Researcher: The target is UDP-N-acetylmuramate--alanine ligase from Pseudomonadota, possibly just one domain of it: IEEEIREYLALFHGDTQPGILRRLRETALDWMGQLTQFNPYLTGAVLNGTAGVHSDIHLQVFCDNPKEVAIHLLNAGIQYDVSETRHFAGRGAVETLSFIVRDGDGNAVGLHVALYDTNDLRGAVRADARGRQARANAASVRALLDVG

The starting design is a 94-residue minibinder: MSQKAKAIKESLEWIREVAGSENLVKLLARALSYLEPFDNVKLIGKEAEKISETITEYTFVPIADRFLFIIEIVANDDDPNDMAWKLSAPILNN

The two are predicted to dock like this:
Amino acid sequence: IEEEIREYLALFHGDTQPGILRRLRETALDWMGQLTQFNPYLTGAVLNGTAGVHSDIHLQVFCDNPKEVAIHLLNAGIQYDVSETRHFAGRGAVETLSFIVRDGDGNAVGLHVALYDTNDLRGAVRADARGRQARANAASVRALLDVG
Amino acid sequence: MSQKAKAIKESLEWIREVAGSENLVKLLARALSYLEPFDNVKLIGKEAEKISETITEYTFVPIADRFLFIIEIVANDDDPNDMAWKLSAPILNN
């Protein structure tokens, strides 16, 4: 019964989860393109397909000078916050940039960029091999969009 | 001493004096490191406010070249490892 109500509300409001997911993935890919010099990866609900209308986009970058990402945003006139979030390996904290972007339909979407150094990438590969949270580069995200 | 070095020193000395915590000095230094690329840094505000019986918020407002930043630190007075920080770069109106 909840599923029937959810489908009714989606028809009334004009959006479906597959359409929302696609729009979020397109938005993520666009931003990964803007951040290509920082080795961006998509993770979380937008990657695994569980994202909905209120989901934020979560990116990870792996670079030697992660504070340059903040300068990039500042030069683009983007208001942002920096805070600490949990490291993907569960150890210590990582600095994360958070800001608002617009999707292809003009909707406001939260975007979060976790700032890792290049040494963290090796640990990320090891975590994926254990069946933990996956992450995807831009080519993989583009491939997801092409099949759907 | 440059204006930037004075602003950094003033901020670190102030939080050390008010809070008595080397952990907070180190945490503020991490937040201030985001100002390293700028030539001219000036501190235009600093404040400590008790939010609750055990929680204090410290606020710093530097201007770096033409950019305004806001640094907020929230600390548990009874646990030196229970603290968080945020740096914001708000967009200045026209």

Where do they meet?

Modeller: The structures and binding effects discussed here are all computed predictions, not measurements. The binder's fourth strand lies alongside a target strand, with backbone hydrogen bonds from binder L87 to target V82 and from binder A89 to target Y80. Binder R30, Y34 and W85 gather around the target's acidic E84 and E95, while binder P37, F38, F67 and F69 cover I71 and L74 on a target helix.

Researcher: Binder S88, on the fourth strand, hydrogen-bonds to target D81. Would you expect S88W to loosen the binder's hold?

Modeller: Yes, the predicted hold loosens, so serine stays. The mutant has no reliable placement on the target. Tryptophan probably cannot reproduce the small hydroxyl's bond to the aspartate, and its bulk may be hard to accommodate.

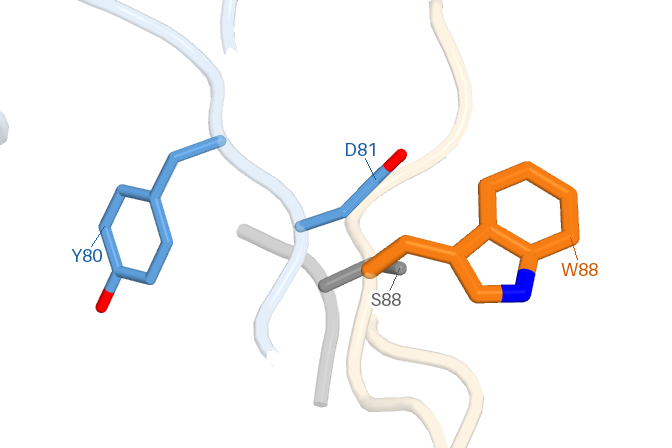
Binder swap S88W near target Y80 and D81, with the old side chain gray, the new one orange and target residues blue. Each close-up shows one of several predicted models, with close polar atoms joined by dashes; the text goes by what most predictions agree on, which may be fewer bonds.

Researcher: I'm thinking about I91H. That isoleucine, farther along the strand, rests against the target loop at G77, I78 and Q79. Worth it?

Modeller: Probably, yes. A gain in binding is predicted, making this the best design so far. The histidine keeps no lasting contact with the target, so the contacts don't explain the gain.

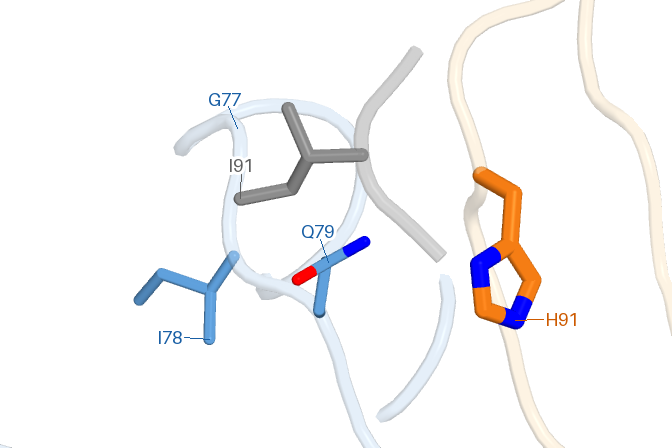
Binder swap I91H beside target G77, I78 and Q79.

Researcher: Binder W85, also on that strand, lies against target V82, E84 and E95 and hydrogen-bonds to E84. Would W85F be worth keeping?

Modeller: No, predicted binding declines. Phenylalanine touches the same residues, with a backbone hydrogen bond to target E84. Binder K86 also gains a salt bridge to target D81, and binder H91 meets target Q79. These apparently don't make up for losing tryptophan's broader ring and its NH donor.

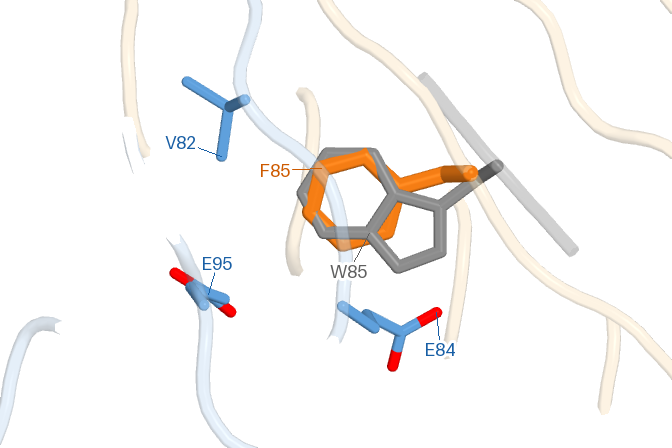
Binder swap W85F with target V82, E84 and E95.

Researcher: Binder L87 pairs its backbone with target V82 and packs against it. Should L87E be considered a downgrade from the best design so far?

Modeller: Yes, a large predicted downgrade, with no dependable bound arrangement. Glutamate could still make the backbone bond in principle, so the likely trouble is a charge placed against valine's nonpolar surface, on an already acidic strand.

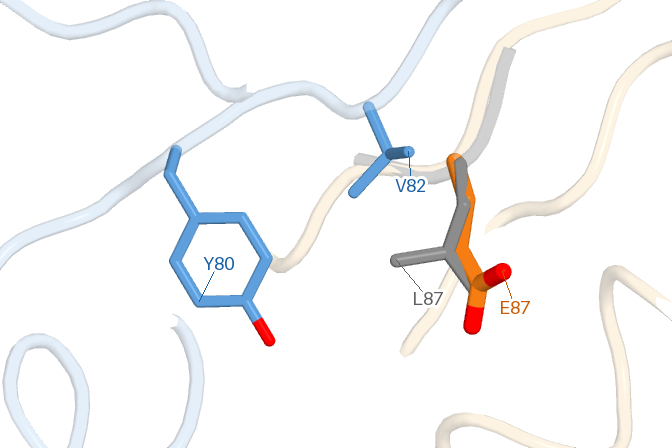
Binder swap L87E, overlaid on the earlier design's pose, with target Y80 and V82.

Researcher: Y34, on the binder's second helix, touches target K67, A70, V82 and E95 and hydrogen-bonds to E95. Binder S88 bonds to target D81. Would Y34Q with S88E loosen the hold?

Modeller: Yes, the modelled hold loosens greatly, and the binder's position becomes uncertain. Glutamine lacks the aromatic surface, and glutamate may repel target D81. Either swap or both could be responsible.

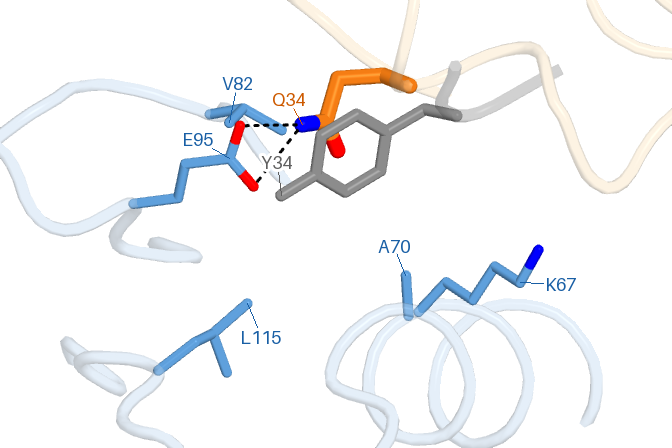
Binder swap Y34Q among target K67, A70, V82, E95 and L115.

Researcher: How about S88Y alone, replacing the serine that bonds to target D81 with another hydroxyl-bearing residue? Worth it?

Modeller: Probably not; binding is predicted to fall steeply, and no convincing complex emerges. Tyrosine carries its hydroxyl much farther from the backbone. Together with the tryptophan mutant, this suggests that the position suits a small hydrogen-bond donor.

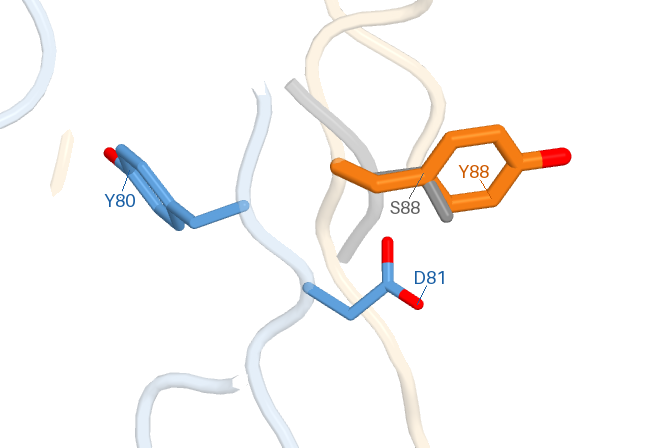
Binder swap S88Y near target Y80 and D81.

Researcher: Binder P90, in the fourth strand, touches target L74 and Q79, with a backbone hydrogen bond to Q79. If P90Y were adopted, would it be worth keeping?

Modeller: Yes, predicted binding improves, and it joins H91 in the best design so far. The tyrosine rests against target Q79 without that hydrogen bond. Binder H91 now contacts target L74 and G77 and bonds to the L74 backbone. Removing proline's constraint may let the neighbouring residue settle against the target.

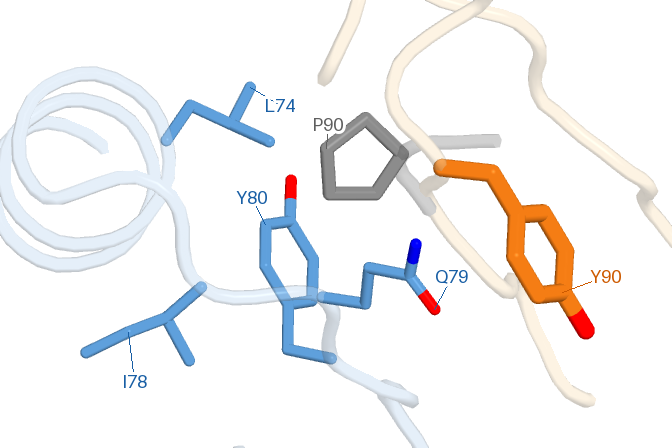
Binder swap P90Y with target L74, I78, Q79 and Y80.

Researcher: Next comes L27V with H91I. Binder L27, in the second helix, has no persistent target contact, while H91 has those contacts with target L74 and G77. Is this mutant a downgrade?

Modeller: No, a predicted upgrade, and both swaps carry forward. The restored isoleucine lies against target G77, I78 and Q79, with a backbone hydrogen bond to Q79, and binder L87 gains contact with target Y80. Histidine was favored earlier, so isoleucine may fit better beside the new tyrosine, or V27 may help indirectly. Their effects can't be separated.

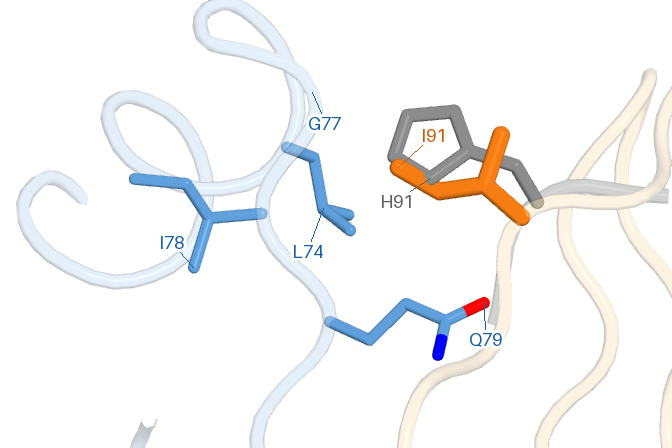
Binder swap H91I with target L74, G77, I78 and Q79.

Researcher: R66, in a binder loop, only grazes target L74. Would you expect R66V to loosen the hold?

Modeller: Yes, the predicted hold is far looser, with no trustworthy docked position. So faint a contact doesn't explain that. Arginine might support the binder's own structure, or branched valine might distort the loop.

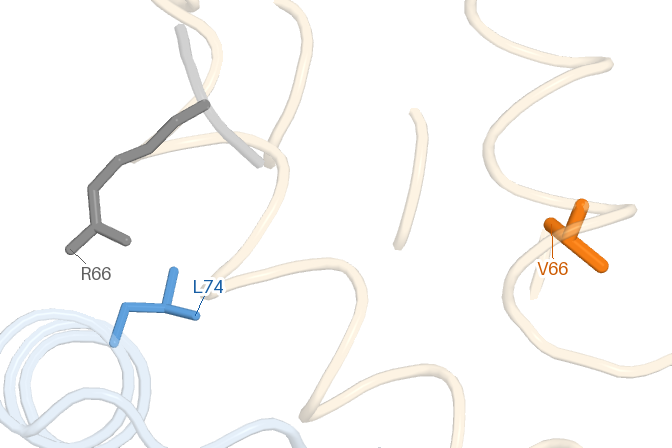
Binder swap R66V, overlaid on the earlier design's pose, near target L74.

Researcher: I'm thinking about I91P, where isoleucine covers target G77, I78 and Q79 and has the backbone bond to Q79. Worth it?

Modeller: Not for binding; essentially no change is expected, so isoleucine stays. Proline touches the same loop residues, though the hydrogen bond disappears, as does binder L87's contact with target Y80. Those interactions may contribute little, or proline's rigidity may offset their loss.

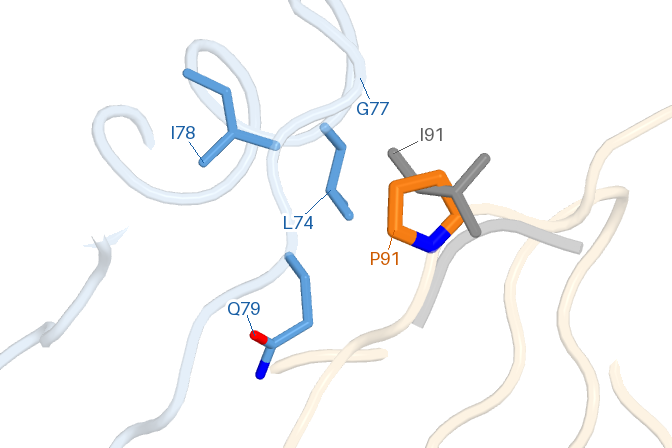
Binder swap I91P beside target L74, G77, I78 and Q79.

Researcher: Binder A89 sits against target Y80 and pairs with its backbone. Would A89Y be worth keeping in combination with R66V, at the loop position that brushes target L74?

Modeller: No, computed binding declines sharply, and the mutant can't be placed reliably. Tyrosine might crowd the paired strands, but R66V alone already produces a large predicted loss, so this says little about A89Y.

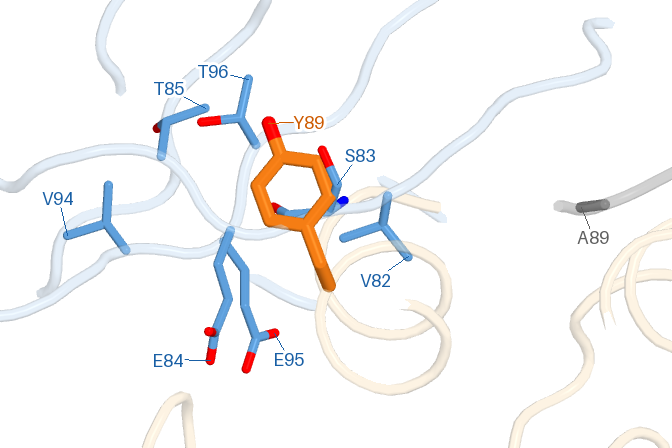
Binder swap A89Y, overlaid on the earlier design's pose, with target residues including V82, E84 and E95.

Researcher: On the fourth strand, binder K86 leans against target D81, and I91 covers the target's G77 to Q79 loop. Should K86R with I91N count as a downgrade?

Modeller: Yes, a downgrade is predicted. Arginine keeps the contact with target D81 and adds a salt bridge, but asparagine leaves the loop and only skims target L74. Lost packing may outweigh the bridge, although histidine fared well without that packing earlier, so neither swap can take the blame alone.

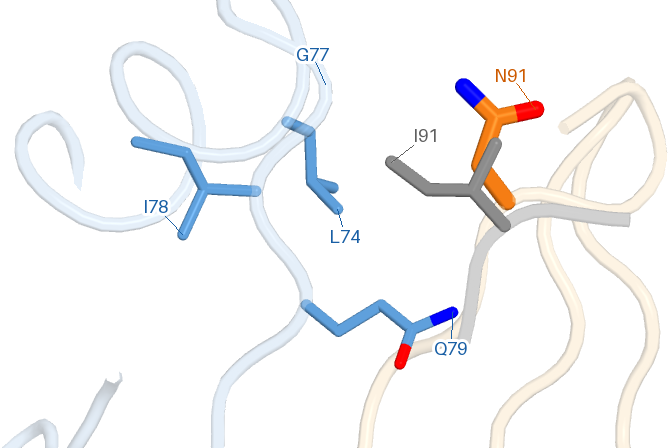
Binder swap I91N with target L74, G77, I78 and Q79.

Researcher: On the second helix, binder R30 forms a salt bridge with target E84 and touches E95. Binder Y34 bonds to E95 and lies against target K67, A70 and V82. Would R30Y with Y34F loosen the hold?

Modeller: Yes, it is predicted to loosen a great deal. Binder Y30 touches and hydrogen-bonds to target E95, but the salt bridge is gone. Binder F34 keeps target K67, A70 and V82 while losing E95, and binder I91 loses target I78. The acidic patch probably prefers the original charge and hydroxyl arrangement, though each swap's share is unknown.

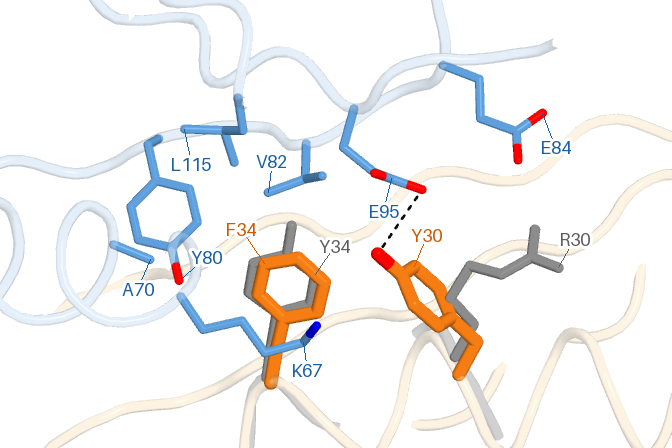
Binder swaps Y34F and R30Y with target residues including K67, A70, V82, E84 and E95.

Researcher: What about E72R with M83Y? Binder E72, on the third strand, makes no stable target contact, and M83, on the fourth, just brushes target E84. Worth it?

Modeller: Probably, yes. Binding is predicted to improve, and both enter the best design so far. The arginine has no stable target contact either, and the tyrosine still only brushes target E84, so direct contacts offer no explanation. A more positive binder might suit this acidic site, or the swaps might steady its strands.

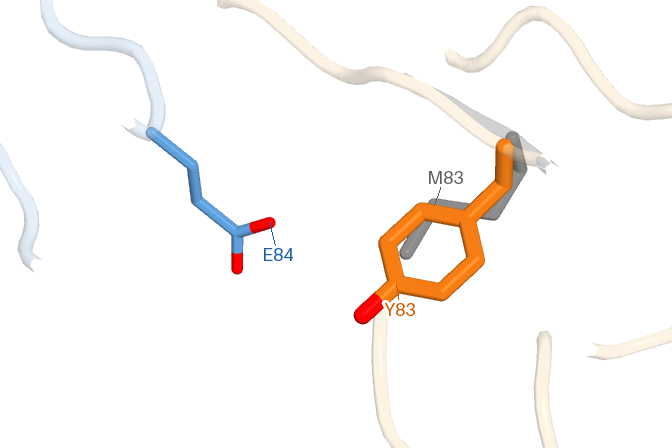
Binder swap M83Y near target E84.

Researcher: Binder W85 covers target V82, E84 and E95, bonding to E84, and binder Y90 rests on target Q79. Would W85K with Y90H be worth keeping?

Modeller: No, predicted binding drops heavily. The lysine touches target E84 and forms salt bridges with E84 and E95, and binder K86 gains one with target D81. However, the lysine doesn't cover target V82, and the histidine scarcely reaches target Q79. Charge pairs competing with water probably can't repay the packing lost across the two swaps.

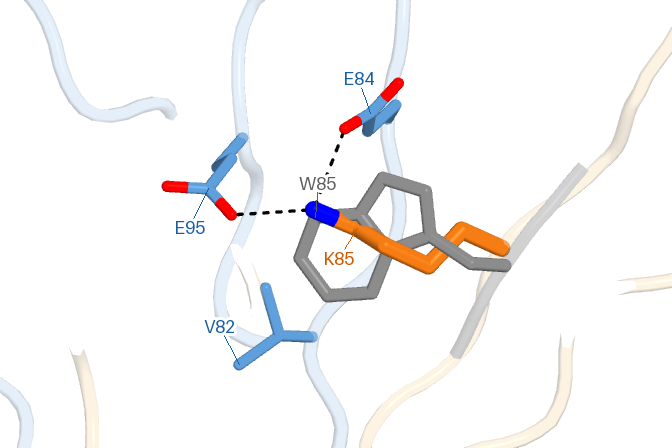
Binder swap W85K with target V82, E84 and E95.

Researcher: Which design comes out best overall?

Modeller: The one carrying L27V, E72R, M83Y and P90Y, with position 91 back at isoleucine: MSQKAKAIKESLEWIREVAGSENLVKVLARALSYLEPFDNVKLIGKEAEKISETITEYTFVPIADRFLFIIRIVANDDDPNDYAWKLSAYILNN

Its interface is modelled with confidence, and its predicted binding is far better than the starting design's.

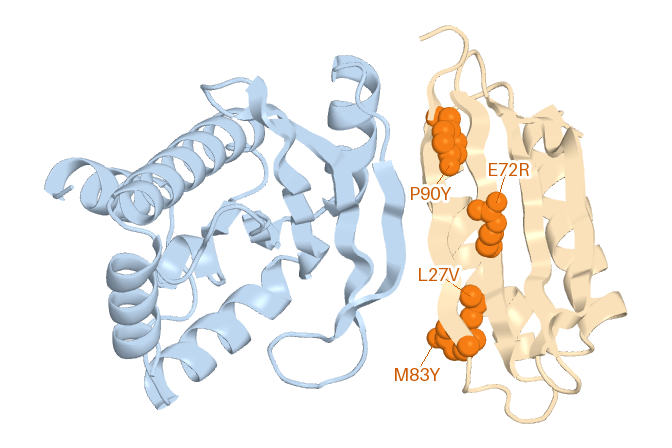
The whole final complex, with the target pale blue, the binder pale orange and side chains that differ from the start as orange spheres.

Researcher: So what does this target want from a binder?

Modeller: The predictions favor a strand paired with target Y80 and V82. Along it, the binder does best with tryptophan at 85, nonpolar leucine at 87, a small donor at 88 facing target D81, and tyrosine over proline at 90. Alanine remains at 89, though no single swap tests it. Position 91 is more tolerant, accepting isoleucine, proline or histidine depending on the background.

They also favor keeping positive R30 and hydroxyl-bearing Y34 together on the binder, opposite target E84 and E95. Binder P37, F38, F67 and F69 supply nonpolar cover for target I71 and L74, though their importance is untested.

The predictions disfavor large rings at binder position 88, an acid at 87 and valine in place of R66, despite that arginine's faint contact. Mutants that gain salt bridges while giving up packing also fare worse, even against this acidic surface.